# A minibinder against a DUF1330 domain-containing protein

The target is a DUF1330 domain-containing protein from Pseudomonadota.

Target sequence: MWIRSAFWTGNIKAGQEAAFRQGIDIEMIPGLQRLAGVRGAKALWPHRYEDKAPEHACIVLVEFDSVEAIEHMLASPERAALRKQALRLIEMFDGALTHIDCEVG

Starting binder sequence: SPGLTQEEQEERLFLRLKAELGAAEEELPALRFYVKTAFFTGEADEIIAEGEEPTDEAVEILAKSAKRWLKNLF

Predicted starting complex, target first:
């Protein structure tokens, strides 16, 4: 099993916290779950940061059977349609968005 | 003249990448977000010295990275 993780690091813009959270939970996660090759998708909303942990405001996890399934999903026309939703989320956020693709041990 | 702040470097890199990629208006917020991400990860710092404007060579390298990042957004 493989997990593609997205890390939203920084701050949701003032006054847009609820809209950003709804954009992730209500729009993006169900949209990701419908993509071919996706076995699951979840949003993680950090509660506590210990030590000097990076201040991720949101972490999105998407599950796949293989790295080839990740690449197929990234090239899909359906995923491109979700990009428009992602652009709206980006406008609500002040920070960085990074991805890590990991094999589950 | 005094060295650029990181915010000024981000704006200069954004304008250079916008021109290099011919980015459409609707992609500009994502391109700005790529620039912030590139400085956050250190990718931009490895190529653009603190306080300096991006060189033509740096813009060419980071344009390729930006294309990939924009394609793989989410």
């Amino acid at each position: 099993m493989w997990i593609r993780s997205a890390f939203w690091t920084g701050n949701i813009k003032a006054g847009q916290e609820a809209a950003f959270r709804q954009g992730i939970d209500i729009e993006m996660i169900p949209g990701l779950q419908r993509l071919a090759g996706v076995r699951g998708a979840k949003a993680l909303w950090p509660h506590r940061y210990e030590d000097k942990a990076p201040e991720h405001a949101c972490i999105v996890l998407v599950e796949f059977d293989s790295v080839e399934a990740i690449e197929h999903m990234l090239a899909s026309p359906e995923r491109a349609a979700l990009r428009k939703q992602a652009l709206r989320l980006i406008e609500m956020f002040d920070g960085a968005l990074t991805h890590i693709d990991c094999e589950v041990g | 003249s005094p060295g650029l702040t990181q915010e000024e470097q981000e704006e200069r890199l954004f304008l250079r990448l916008k021109a290099e990629l011919g980015a459409a208006e609707e992609e500009l917020p994502a391109l700005r977000f790529y620039v912030k991400t590139a400085f956050f990860t250190g990718e931009a710092d490895e190529i653009i010295a603190e306080g300096e404007e991006p060189t033509d060579e740096a813009v060419e390298i980071l344009a390729k990275s930006a294309k990939r990042w924009l394609k793989n957004l989410f």

All structures and binding effects described here are predicted by computation, and none is measured.

## Helix 2 and the C-terminal region

Binder L73 lies against target A86, I90 and L97, with a backbone hydrogen bond to target R79. What does L73→N do?

Prediction: The swap is expected to be damaging, so the starting sequence remains the working design. The mutant cannot be placed reliably on the target, but a polar amide probably suits this nonpolar patch poorly.

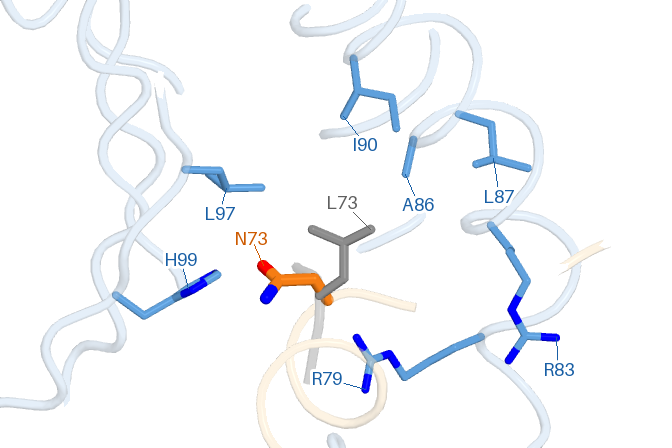
L73→N, with the old side chain in gray, the new in orange, and target residues including R79, A86, I90 and L97 in blue. The close-ups each come from a single predicted structure, whose polar contacts are dashed; the text follows the consensus of the predictions, so the two can differ.

Binder F40, in helix 2, rests on target T9 and A96. How does F40→Y fare?

Prediction: It is predicted to be tolerated, with essentially no change, and F40 stays. Tyrosine touches the same residues, suggesting that the ring does the work and the hydroxyl adds little.

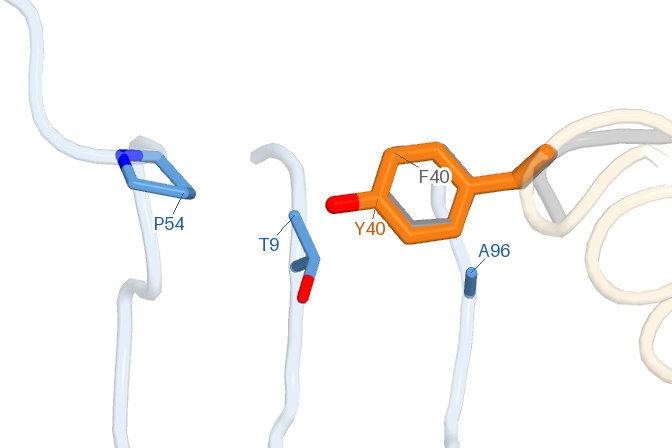
F40→Y beside target T9, P54 and A96.

Binder F33 sits among target W8, I90, F93, G95, A96 and L97. What follows from F33→Y?

Prediction: This mutant is predicted to bind far more weakly and is dropped. Its placement is uncertain, though the site may lack room or a hydrogen-bond partner for the hydroxyl.

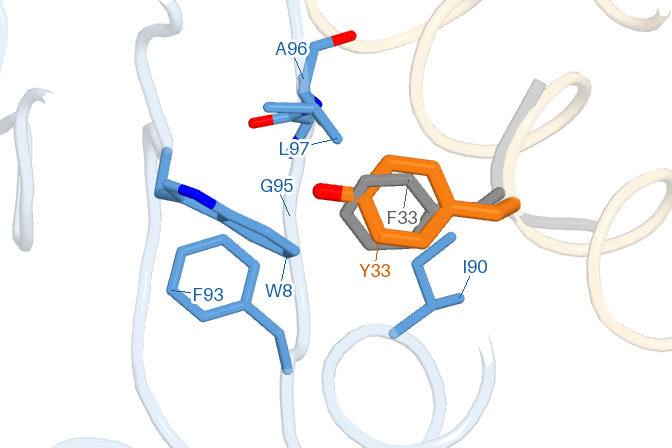
F33→Y among target W8, I90, F93 and L97.

Binder T37 touches target A96 and hydrogen-bonds to the backbone of target L97. What happens with T37→Y?

Prediction: The complex is expected to be greatly destabilized, so T37 stays. No dependable structure emerges. Tyrosine is probably too long to reproduce threonine's close approach to the target strand.

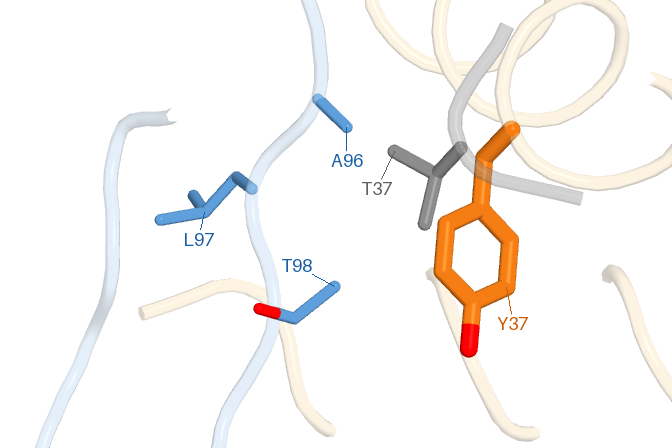
T37→Y next to target A96, L97 and T98.

How does F40→N, replacing the binder's ring over target T9 and A96, affect the complex?

Prediction: Weaker binding is predicted, and the swap is set aside. The mutant's contacts are unresolved, but since tyrosine is tolerated, the loss of a broad packing surface is a plausible cause.

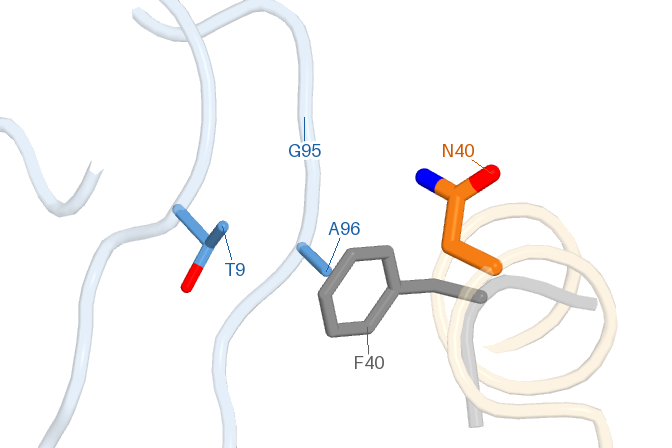
F40→N near target T9, G95 and A96.

What does L73→E do where the binder's leucine meets target A86, I90 and L97?

Prediction: It is predicted to be damaging, and leucine remains. No trustworthy arrangement is found. As with asparagine, the likely cost is lost hydrophobic packing, which nearby target arginines apparently cannot offset.

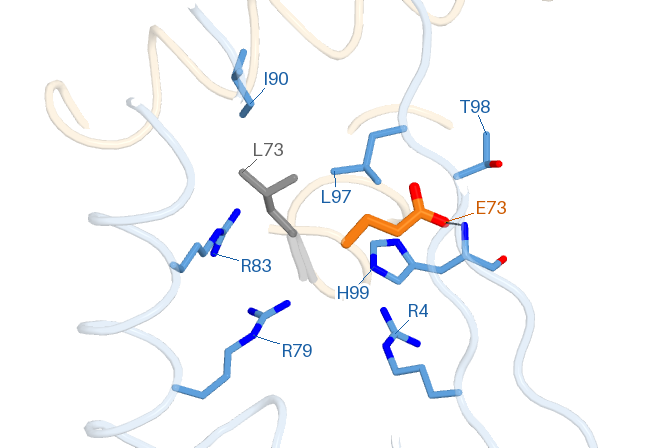
L73→E with target R4, R79, R83, I90 and L97.

Binder A30 only grazes target L87 and I90. What is the effect of A30→T?

Prediction: The mutant is expected to bind more weakly and is not kept. Its binding geometry is unclear, and alanine's faint contacts do not explain the result. Threonine's lower helix propensity might contribute.

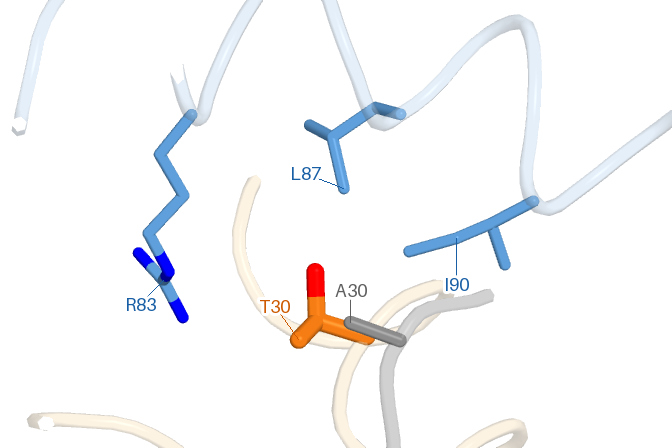
A30→T near target R83, L87 and I90.

## Helix 4

Binder W69 hydrogen-bonds to the backbone of target L97. How does W69→M fare?

Prediction: This swap is predicted to destabilize the complex, so W69 stays. The mutant's position is in doubt, but methionine lacks tryptophan's ring NH and presumably forfeits that bond.

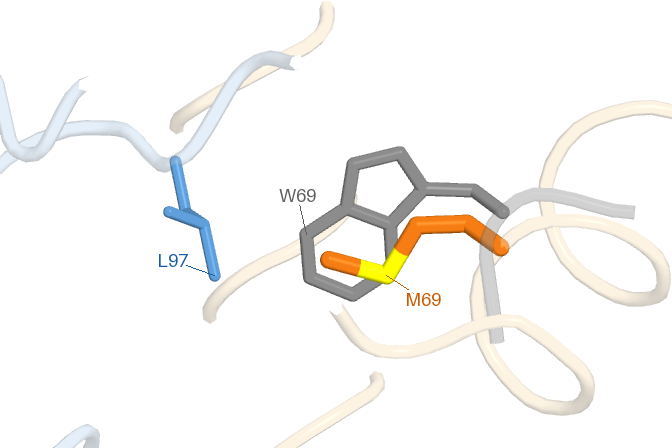
W69→M beside target L97.

Binder N72 touches target L74, and its backbone hydrogen-bonds to target R4. What does N72→R bring?

Prediction: The swap is predicted to be highly advantageous, and this mutant becomes the working design. Arginine keeps both contacts and adds salt bridges to target E71 and D101, which probably outweigh repulsion from target R4. Elsewhere, binder E27 gains a salt bridge to target R83, while binder L73 leaves target A86.

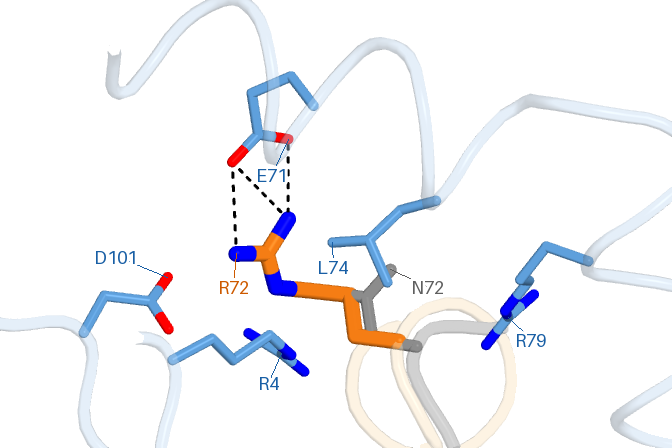
N72→R among target R4, E71, L74 and D101.

## The terminal residue and helix 2

In the working design, binder F74 nestles against target W8, M28, R83, A86, I90 and L97, with a backbone hydrogen bond to target H99. What happens with F74→W?

Prediction: Binding is predicted to weaken, and F74 stays. Tryptophan keeps the hydrogen bond and reaches target L32 and V60, but gives up target R83, I90 and L97. The larger ring seems to fit the pocket less well.

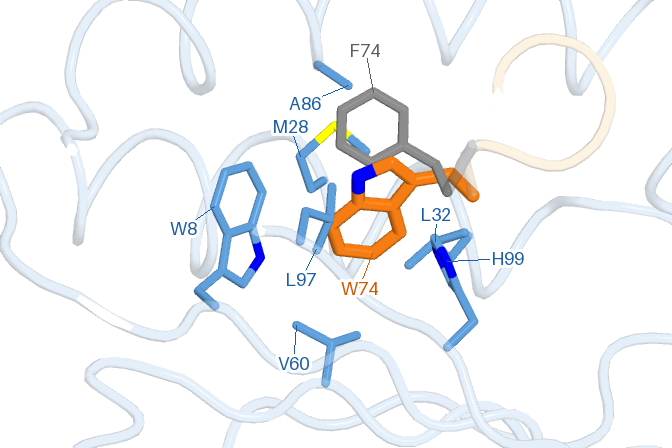
F74→W among target W8, M28, L32, V60 and H99.

Binder P29, in helix 2, leans on target E91. What follows from P29→H?

Prediction: It is expected to be severely damaging and is discarded. Histidine touches target I90 as well as E91, binder F74 gains target V60, and binder L73 loses target L97. These shifts hardly explain so large an effect, though proline's rigidity may help position the helix.

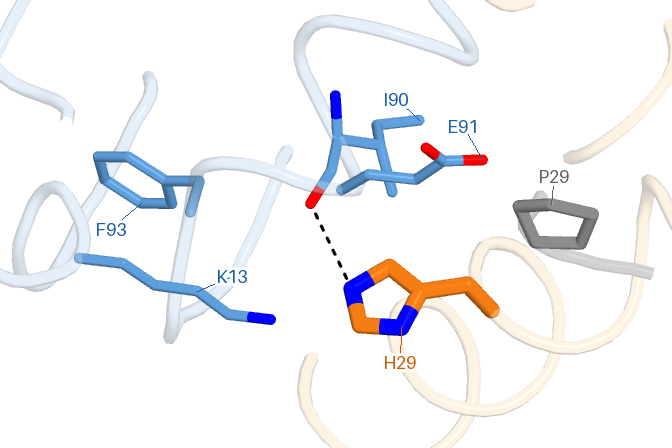
P29→H near target K13, I90, E91 and F93.

F74→G removes the binder's ring from the pocket around target W8, M28 and A86. How does the complex respond?

Prediction: It is predicted to be destabilized, leaving the working design unchanged. Glycine only brushes the pocket, binder R72 loses its bonds to target R4 and D101, and binder W69 and L73 repack. The ring probably both fills the cavity and steadies its neighbors.

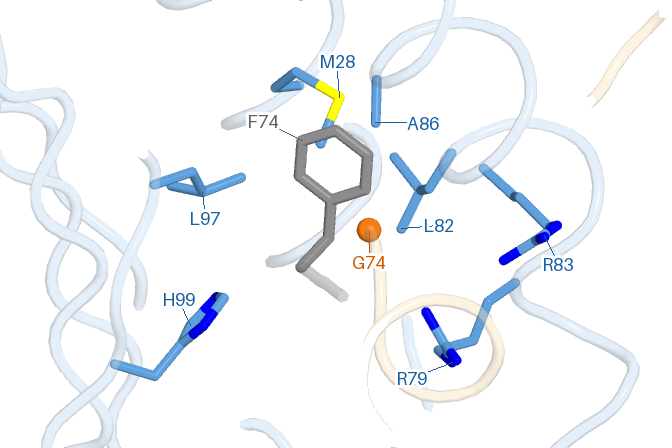
F74→G with target M28, R79, L82 and A86.

What does F74→H do at the same binder position, where phenylalanine meets target W8, M28 and A86?

Prediction: Much weaker binding is expected, so the swap is left out. Histidine contacts only target R4, and binder W69 replaces binder L73 in packing against target L97. The greasy pocket appears to disfavor a polar ring.

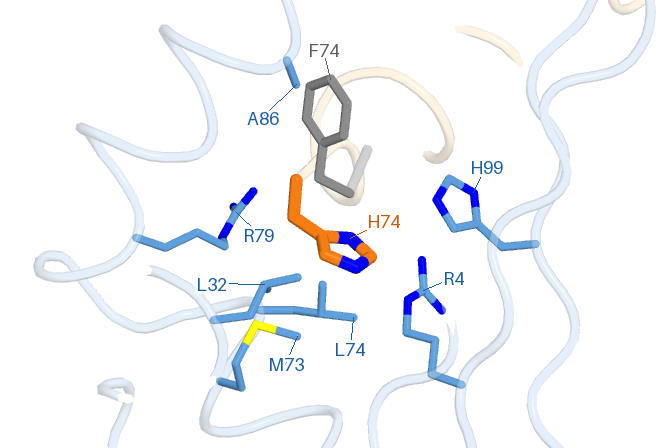
F74→H with target R4, L32, A86 and H99.

Binder F33 spans target W8, I90, F93, G95, A96 and L97. What is the effect of F33→V?

Prediction: The mutant is predicted to bind more tightly, and V33 joins R72 in the working design. Valine touches only target I90 and A96, but binder A30, K36 and W69 gain packing against target I90, G95 and L97, respectively. Binder R72 loses its salt bridge to target D101, and binder L73 leaves target L97. A smaller side chain may let the helix settle closer, which also fits the tyrosine result.

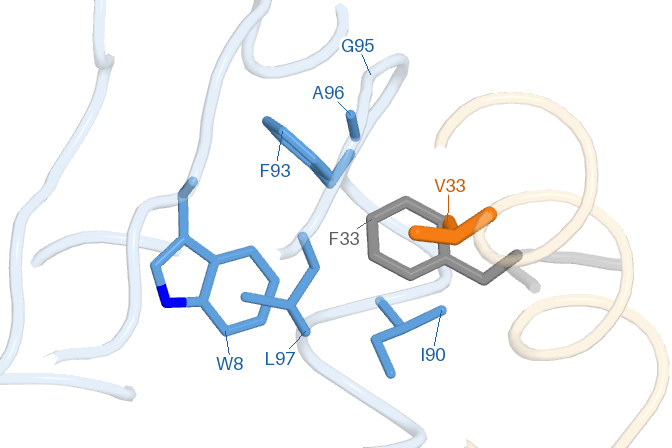
F33→V among target W8, I90, F93 and A96.

Binder K36 lies along target D94 and G95, forming a salt bridge with the aspartate. How does K36→Y fare?

Prediction: The swap is predicted to be damaging, and lysine stays. Tyrosine rests on target G95 and A96, which probably cannot make up for the lost charge pair.

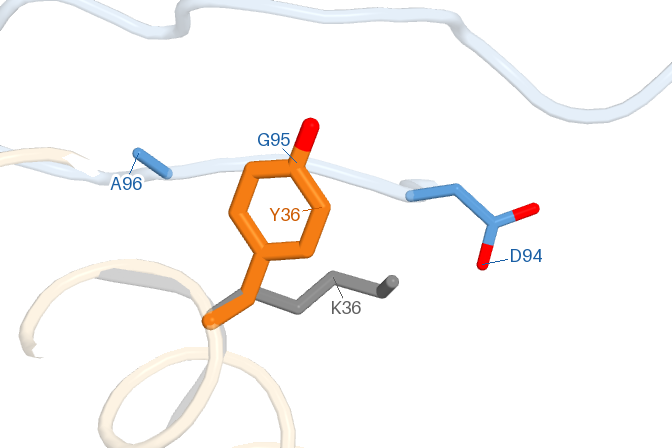
K36→Y beside target D94, G95 and A96.

Binder F74 now touches target M28, L82 and A86, with backbone hydrogen bonds to target R4 and H99. What happens with F74→Q?

Prediction: It is expected to destabilize the complex sharply and is not adopted. Glutamine finds no lasting partner, binder V33 leaves target I90, and binder R72 leaves target L74. As with histidine, polarity likely keeps the side chain out of the pocket.

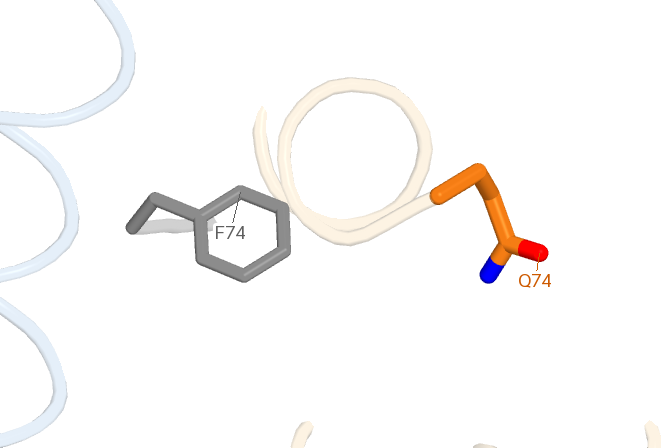
F74→Q, with the old binder overlaid on the new pose and no target residue near enough to draw.

## What this target wants from a binder

The best design carries F33→V/N72→R and is predicted to bind far more tightly than the starting binder.

Final sequence: SPGLTQEEQEERLFLRLKAELGAAEEELPALRVYVKTAFFTGEADEIIAEGEEPTDEAVEILAKSAKRWLKRLF

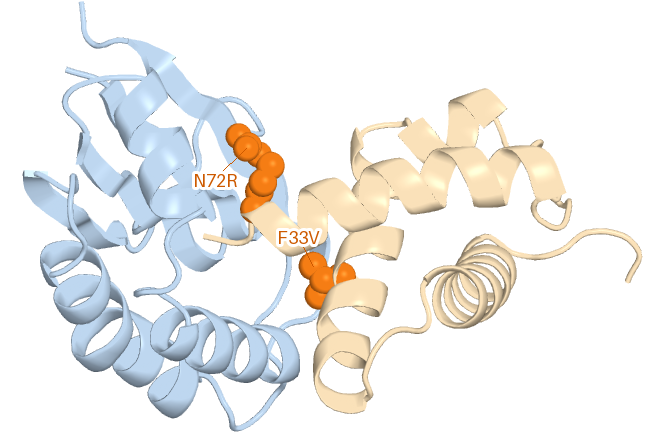
The final complex, with the target in pale blue, the binder in pale orange and the F33→V/N72→R side chains as orange spheres.

At the binder's C-terminal end, the predictions favor phenylalanine at 74 for the pocket around target M28 and A86, leucine at 73 against target I90, and arginine at 72 reaching target E71. Binder W69 and T37 supply hydrogen bonds to the backbone of target L97.

Along binder helix 2, they favor proline at 29, alanine at 30, a compact nonpolar residue such as valine at 33, lysine at 36 to pair with target D94, and an aromatic ring at 40.

They disfavor polar replacements at binder positions 73 and 74, and either enlarging or removing the ring at 74. The largest predicted penalties come from histidine at 29, tyrosine at 33 or 37, and histidine or glutamine at 74.